Biochemist: The target is an N-acetyltransferase from Pantoea: MEIKIGHIEDRQTEEYIIQQLWQHNSRFADVNMKPLNVILYDDEQHIQGGLLAHTWFGTLDIHYLWIDEAHRKHGTGRELMQKAEEEARRRGCHMAVVDTLSFQARGFYEKLGYRVYGEQDGYAQRFARYYLAKRL

The starting design is an 89-residue minibinder: GEMLLVQQFEEEDEDGNTVDVDLTQVLDEDGRITKISARRVRLVGDEETEFTIEVSLEELGYNPDKDSEEELSDRMLERAREEDKAARQ

Folding the sequences together gives this model.
């Protein structure tokens, strides 16, 4: 038996490990982890913003939200979040979660009805990470 | 310029098959929806079949002064499911 430290991405190994975990987790609830993305393109099909998420265990987990600076003050972020929440509700989700760093957009999420439920200091020894949730 | 808002997600068809869905809304420069379309890729075993449809906002009965965008999306998804099923007959 050998323990090996990898420094290069290995999708096949990663997929095997993830699948073993999902098999275990499925004994407790319908894991049913499914992707949910909302993407904004311009008329030349360049990405102007996007939200990447999954749903599982009745929860919308928002992993990334990015909006090109030209669109940030026009309600674009709110629109992407609203579309994700709509689809999550169709799937029967009862909650949405997101995390953000202290120099990012905590206030944006709070205006959308998200509430901070956790905080962790120490990122780059100077920033906090906030964990926020909203009941759908 | 026009913008495309694309929602990407999965659902199941009536037989339990996975269907990958792209729901696309075309937005004018004021952010108003002018067109809506759905692309459905149904996976049966290791075979994929693709179905694409565009339905006018008028045909969906969408009134932006009275109906929410969520209602528009719901109507479009329902119509796309119906038409996809009919096309397989």
């Amino acid at each position: 038996m050998e323990i090996k430290i990898g420094h290069i991405e290995d999708r096949q190994t990663e997929e095997y490990i993830i699948q073993q975990l999902w098999q275990h987790n499925s004994r407790f609830a319908d894991v049913n982890m499914k992707p949910l993305n909302v993407i904004l393109y311009d008329d030349e099909q360049h990405i102007q913003g996007g939200l990447l998420a999954h749903t599982w265990f009745g929860t919308l987990d928002i992993h990334y939200l990015w909006i090109d600076e030209a669109h940030r003050k026009h309600g674009t972020g709110r629109e992407l979040m609203q579309k994700a929440e709509e689809e999550a509700r169709r799937r029967g989700c009862h909650m949405a979660v997101v995390d953000t760093l202290s120099f990012q957009a905590r206030g944006f999420y709070e205006k959308l009805g998200y509430r901070v439920y956790g905080e962790q200091d120490g990122y780059a020894q100077r920033f906090a990470r906030y964990y926020l949730a909203k009941r759908l | 310029g026009e913008m495309l808002l694309v929602q990407q997600f999965e659902e199941e068809d009536e037989d339990g098959n996975t269907v990958d869905v792209d729901l696309t809304q075309v937005l004018d420069e004021d952010g108003r929806i002018t067109k809506i379309s759905a692309r459905r890729v149904r996976l049966v075993g290791d075979e994929e079949t693709e179905f694409t449809i565009e339905v006018s906002l008028e045909e969906l009965g969408y009134n932006p002064d009275k109906d929410s965008e969520e209602e528009l999306s719901d109507r479009m998804l329902e119509r796309a499911r119906e038409e996809d099923k009919a096309a397989r007959q």

How does it sit on the target?

Structural biologist: Every structure and outcome here is a computed view of the interface, with no laboratory measurement behind it. The binder's first strand pairs with a target strand, L4, V6 and Q8 making backbone hydrogen bonds to target Y41, I39 and N37. The binder's first helix meets a target helix, where binder E69, E70 and D74 form salt bridges with target K83, R89 and R90. This design is our first parent, the best so far, against which a step is judged.

Biochemist: Does F9L+E70V make it a better binder?

Structural biologist: No, it is predicted to be far worse. In the parent, F9 rests against target E87 and E70 pairs with target R89. Leucine offers less surface and valine has no charge, so either could matter. The variant cannot be placed reliably, leaving its new contacts unknown.

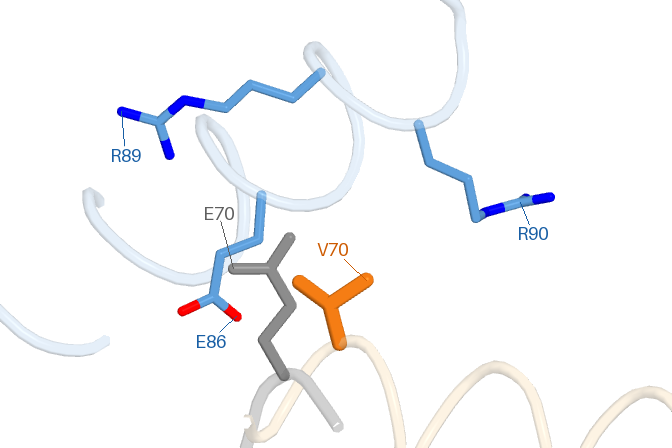
E70V near target E86, R89 and R90, with the old side chain gray, the new one orange and target residues blue. Each close-up shows one of several predicted models, with close polar atoms joined by dashes; the discussion ignores those that don't recur across predictions.

Biochemist: Is M3N+E70V favourable or unfavourable for binding?

Structural biologist: Strongly unfavourable in the prediction, with no dependable placement. Binder M3 lies against target L40, Y41, D42, Q48 and H71. Short, polar asparagine probably covers that patch poorly, though the charge at binder position 70 is also gone.

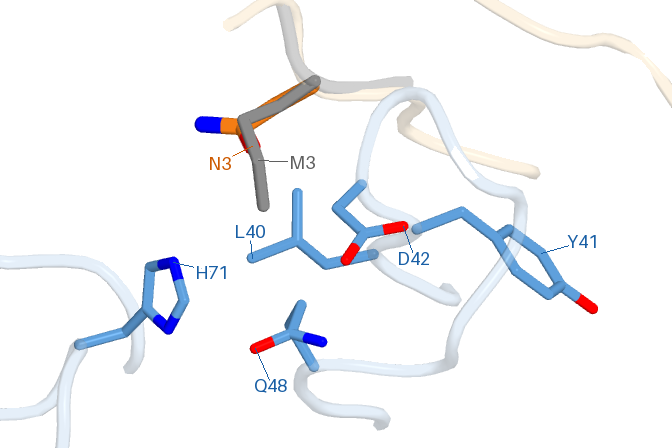
M3N beside target L40, Y41, D42, Q48 and H71.

Biochemist: Does M3H+L4M make the binder stickier?

Structural biologist: No, it is modelled as much less sticky, and its position is uncertain. Binder L4 bonds to target Y41 through its backbone, which methionine could also do. A rigid histidine may fit worse than flexible M3, but the two effects cannot be separated.

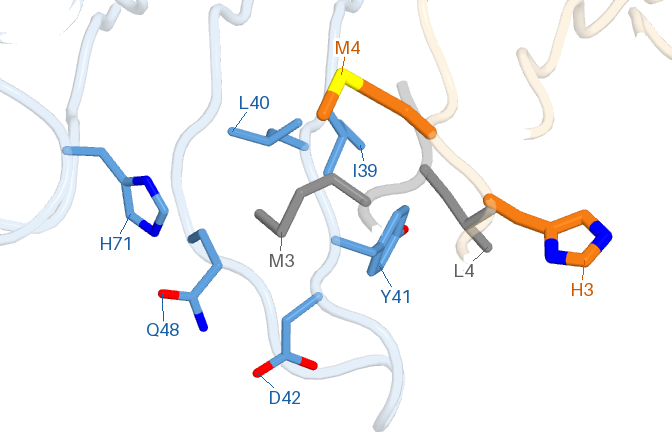
M3H+L4M laid onto the parent's pose, near target I39, L40, Y41 and H71.

Biochemist: What happens to affinity with E2R+E70Q?

Structural biologist: Predicted affinity falls sharply, and no clear binding arrangement emerges. E2, in the binder's opening loop, bonds to target D43 through its backbone. Glutamine keeps the size of binder E70 but cannot form its salt bridge to target R89, a plausible cost.

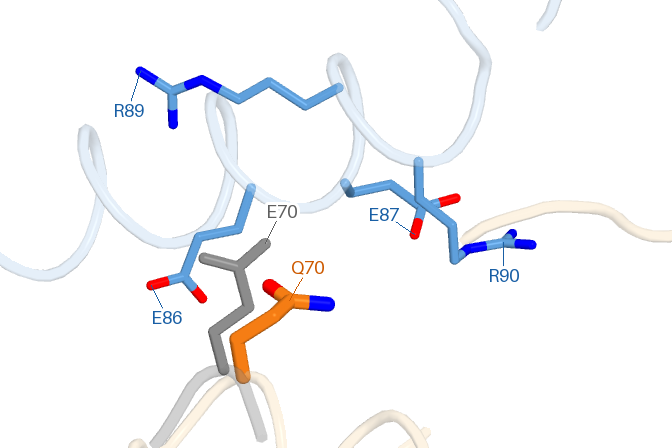
E70Q beside target E86, E87, R89 and R90.

Biochemist: Does L5F+E70R give a better binder?

Structural biologist: No, a far worse one is expected, without a trustworthy pose. Binder L5 sits between target strand residues V38 and L40 and helix residues E79 and K83. Phenylalanine may crowd that space, while arginine brings positive charge toward target R89.

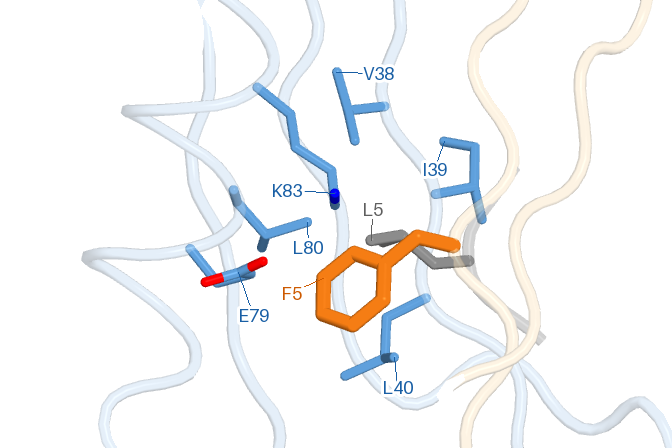
L5F among target V38, L40, E79, L80 and K83.

Biochemist: Is E2R+F9Y+E10Y+D74E favourable?

Structural biologist: It is computed to be very unfavourable. Tyrosine cannot keep binder E10's salt bridge to target K34, F9Y adds a hydroxyl, and D74E lengthens the acid that pairs with target R90. With the placement unresolved, none can be singled out.

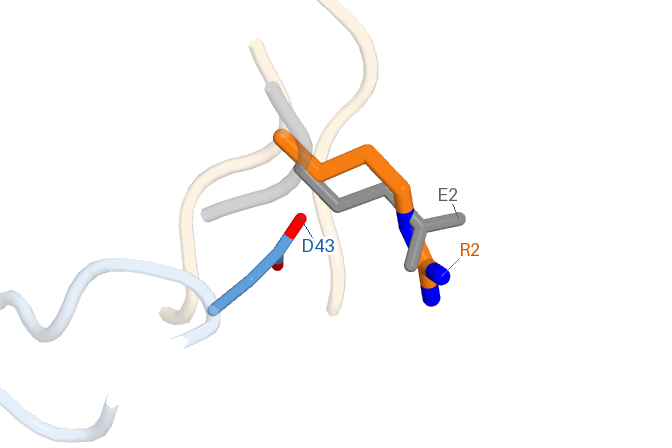
E2R beside target D43.

Biochemist: Is the binder stickier with L5V+L77Y?

Structural biologist: No, far less sticky by prediction, and it finds no convincing position. Valine may not reach as far as binder L5 between the target's strand and helix. Tyrosine may be too bulky where binder L77 leans on target R90.

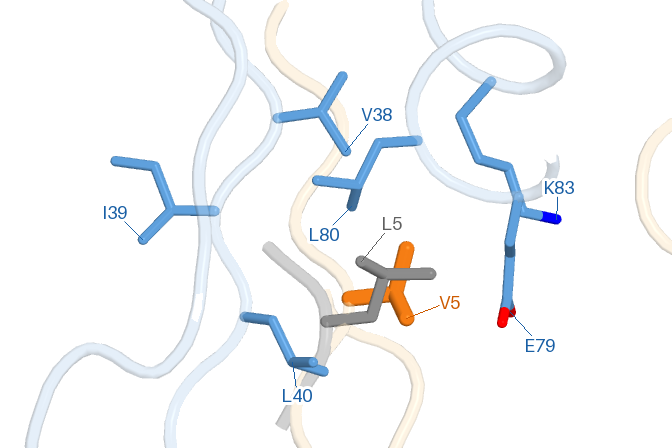
L5V laid onto the parent's pose, among target V38, L40, E79 and K83.

Biochemist: How does affinity respond to E2K+E10R?

Structural biologist: Modelled affinity drops steeply, leaving the new contacts uncertain. Both mutations turn an acid into a base, and the second gives up binder E10's pairing with target K34. That may hurt in this parent, but neither charge reversal is seen alone.

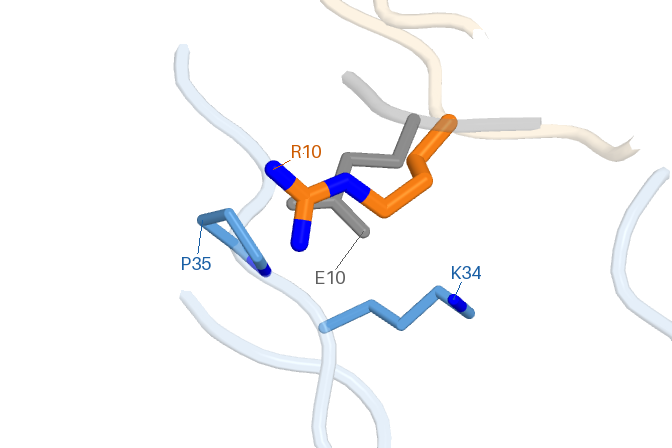
E10R laid onto the parent's pose, near target K34 and P35.

Biochemist: Does E2R+Q7V make a better binder?

Structural biologist: Yes, it is predicted to, and it becomes the parent. Binder R2 keeps the backbone bond to target D43, and V7 touches target V38 and K83 as glutamine does. Valine suits a strand and nonpolar packing, while arginine may suit the nearby acid. Since the contacts are unchanged, both explanations are inferences.

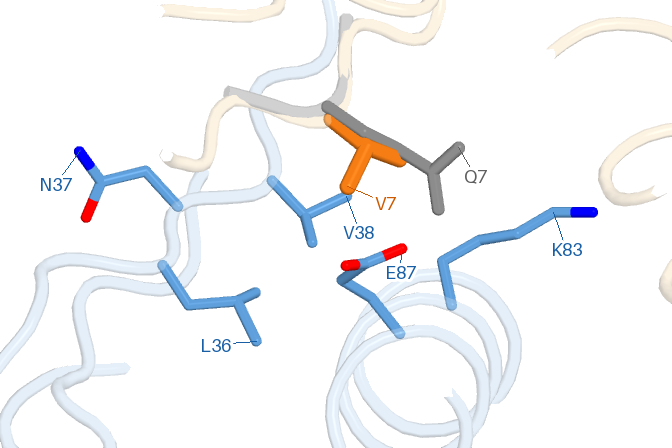
Q7V beside target L36, N37, V38, K83 and E87.

Biochemist: Is E10D+E12F+Q25L+S73R favourable or unfavourable?

Structural biologist: Heavily unfavourable, as modelled, with no reliable pose. Aspartate shortens the reach to target K34, which binder E12 only grazes, and leucine cannot make binder Q25's hydrogen bond to target K83. S73R adds a large positive side chain near target R90. Any of these could contribute.

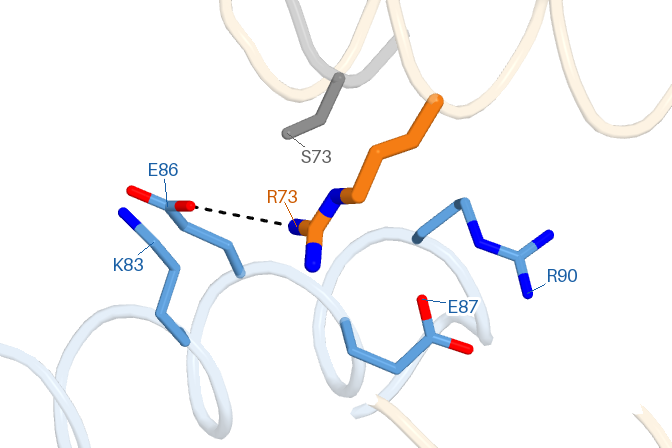
S73R near target K83, E86, E87 and R90.

Biochemist: Does G1N+F9V+Q25M+E70N make it stickier?

Structural biologist: No, it is expected to be much less sticky, and its placement is doubtful. Binder G1 hardly meets the target, so the likelier costs are less packing on target E87 and the loss of polar partners for target K83 and R89.

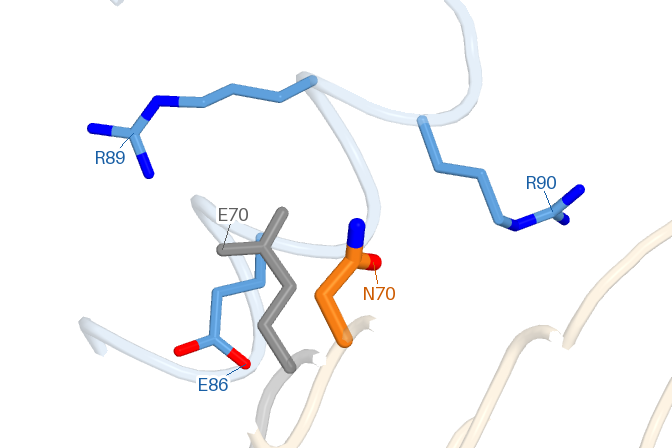
E70N beside target E86, R89 and R90.

Biochemist: What does M3I+F9Y do to affinity?

Structural biologist: Computed affinity falls a long way, with no settled arrangement. Branched isoleucine may not follow methionine's path across target L40 and Y41, and tyrosine's hydroxyl may be awkward near target E87. Chemical resemblance does not guarantee a fit.

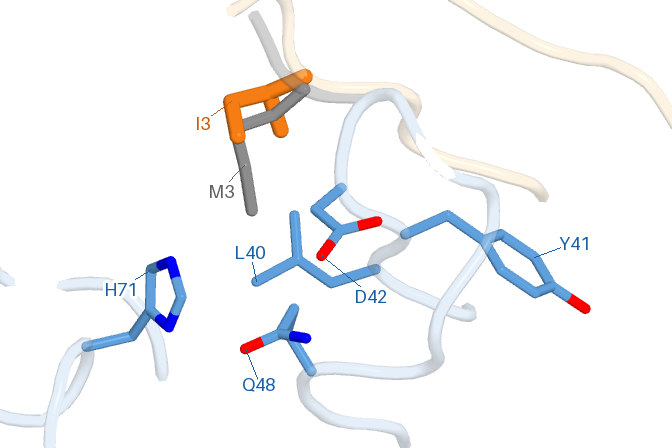
M3I beside target L40, Y41, D42, Q48 and H71.

Biochemist: Does L4I+E10R+Q25H+S73D give a better binder?

Structural biologist: Yes, according to the prediction, and all four carry forward. Binder I4 keeps the backbone bond to target Y41. Binder D73 gains a salt bridge to target K83, though near acidic target E86, while H25 only brushes that lysine. Binder R10 stays against target P35 and trades the K34 bridge for a backbone hydrogen bond with target R91. So E10R is tolerated in this company, although no single mutation earns the credit.

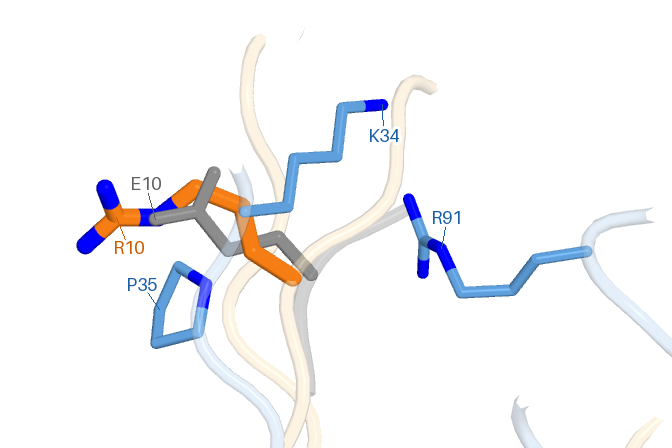
E10R near target K34, P35 and R91.

Biochemist: Is E47G+T52E favourable or unfavourable?

Structural biologist: Neither; it looks neutral in the prediction, and the parent stays. Both positions are on the binder's fourth strand and have no consistent contact with the target before or after.

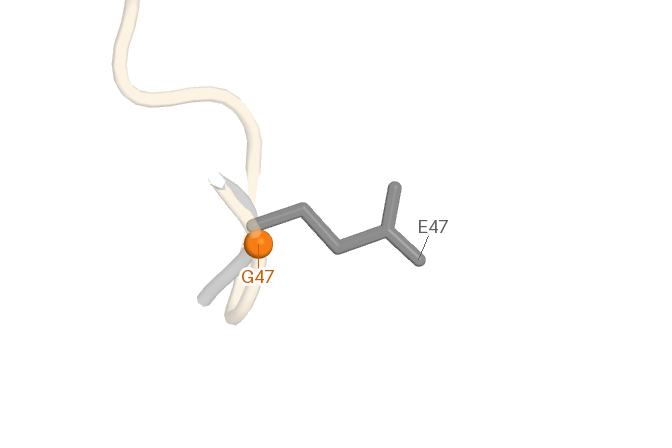
E47G, with no target residue close enough to draw.

Biochemist: Does L43H+D73G make the binder stickier?

Structural biologist: Yes, it is modelled as stickier and becomes the parent. Binder position 43, on the third strand, has no lasting target contact either way. Glycine gives up the bridge to target K83 but removes an acid near target E86. Binder V7 now reaches target E87, H25 settles against target K83, and E70 adds a backbone hydrogen bond with target R90, while L5 leaves target L40. Less bulk and repulsion may let the surfaces settle together, though L43H could contribute.

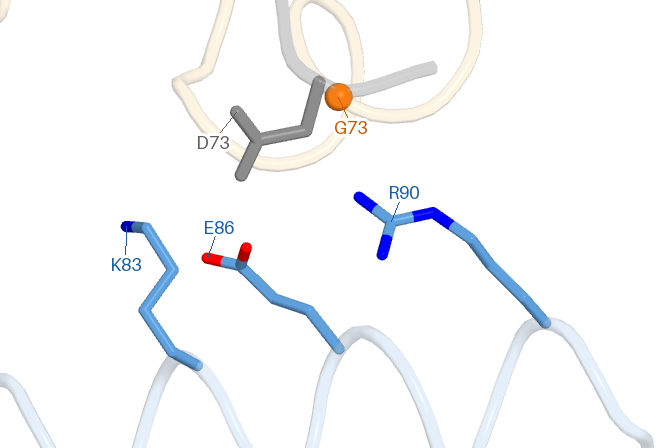
D73G near target K83, E86 and R90.

Biochemist: What happens to affinity with V7M+E70D?

Structural biologist: Predicted affinity falls sharply. Binder M7 keeps valine's partners, but D70 loses the bridge to target R89 and the bond with R90 while staying near acidic E86. Binder L5, H25 and L77 also lose touch with target L80, K83 and R90, respectively. The shorter acid may lack reach, and methionine may wedge the surfaces apart.

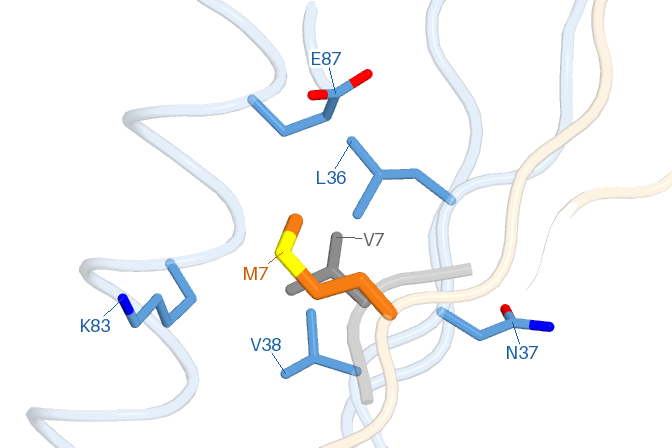
V7M beside target L36, N37, V38, K83 and E87.

Biochemist: Does E70K+D74Q make a better binder?

Structural biologist: No, a far worse one is predicted, with no credible placement. The acids that pair with target R89 and R90 are both removed, and the new lysine probably repels those arginines.

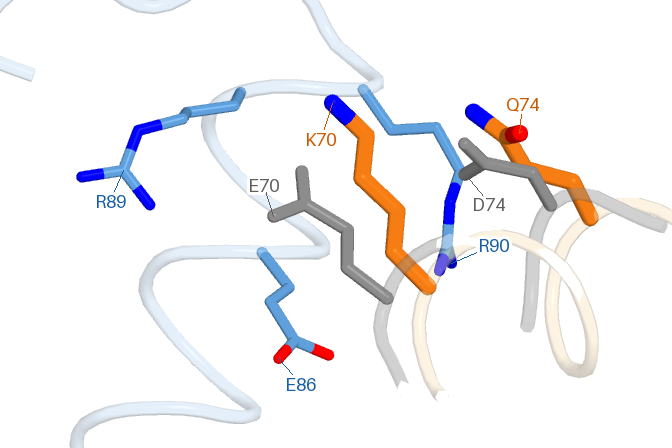
E70K+D74Q near target E86, R89 and R90.

Biochemist: Is T49E+N63D+G73D+E78K favourable?

Structural biologist: It is unfavourable in the computation. Of these binder residues, only D73 consistently meets the target, bridging to K83 again and sitting near E86. Binder L5 shifts from target L80 back to L40, and V7 and H25 lose their packing on target E87 and K83. This undoes much of the rearrangement seen with glycine, which points to position 73 without isolating it.

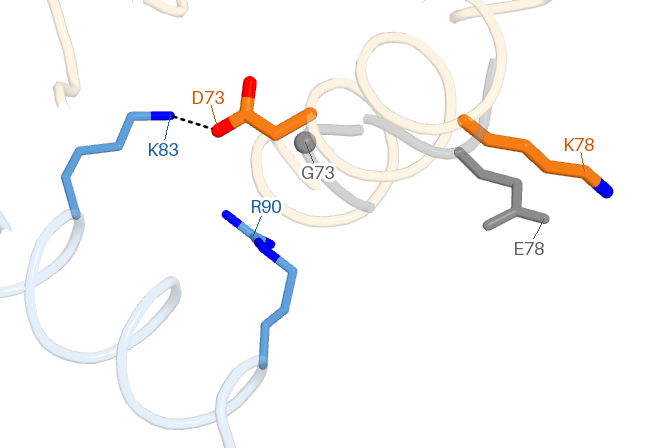
G73D+E78K with target K83 and R90.

Biochemist: Is the binder stickier with R2K+E70D?

Structural biologist: No, less sticky, as predicted. In this parent, R2 forms a salt bridge with target D43, whereas lysine makes only a backbone bond. Binder D70 bridges to target R90 instead of R89. Elsewhere, binder F9 gains target L36 and L5 loses target L80. Either altered charge pairing could explain the decline.

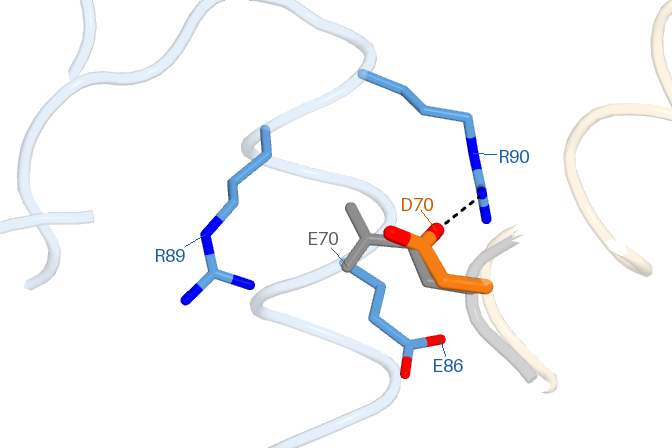
E70D beside target E86, R89 and R90.

Biochemist: Which design comes out best overall?

Structural biologist: The current parent, which carries E2R+L4I+Q7V+E10R+Q25H+L43H+S73G relative to the start. It is predicted to bind far better, with a confidently modelled interface. Its sequence is: GRMILVVQFREEDEDGNTVDVDLTHVLDEDGRITKISARRVRHVGDEETEFTIEVSLEELGYNPDKDSEEELGDRMLERAREEDKAARQ

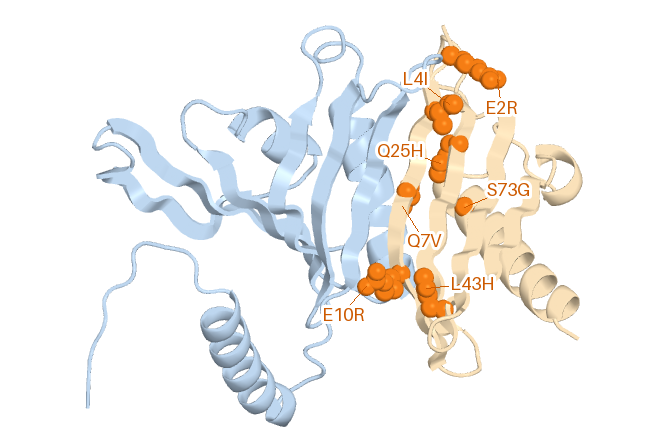
The final complex, with the target pale blue, the binder pale orange and side chains that differ from the start as orange spheres.

Biochemist: So what does this target want from a binder?

Structural biologist: The predictions favour a strand that pairs with target N37, I39 and Y41 and carries nonpolar side chains of suitable shape. On the binder, that means flexible M3 against target L40 and Y41, L5 between the target's strand and helix, compact V7 beside target V38 and K83, and aromatic F9 against target E87. Just before the strand, binder R2 can pair with target D43.

They also favour acids on the binder's helix, with E69, E70 and D74 meeting target K83, R89 and R90, and leucine at binder position 77 supporting that last arginine. An extra salt bridge is not always worth having: at binder position 73, glycine appears preferable to aspartate, perhaps because it allows better packing nearby.

The changes to avoid are neutralizing, reversing or shortening binder E70, and replacing M3, L5, F9, D74 or L77. Every step that does so is predicted to weaken binding, although each includes other mutations. The case is strongest for keeping glutamate at binder position 70, opposite target R89.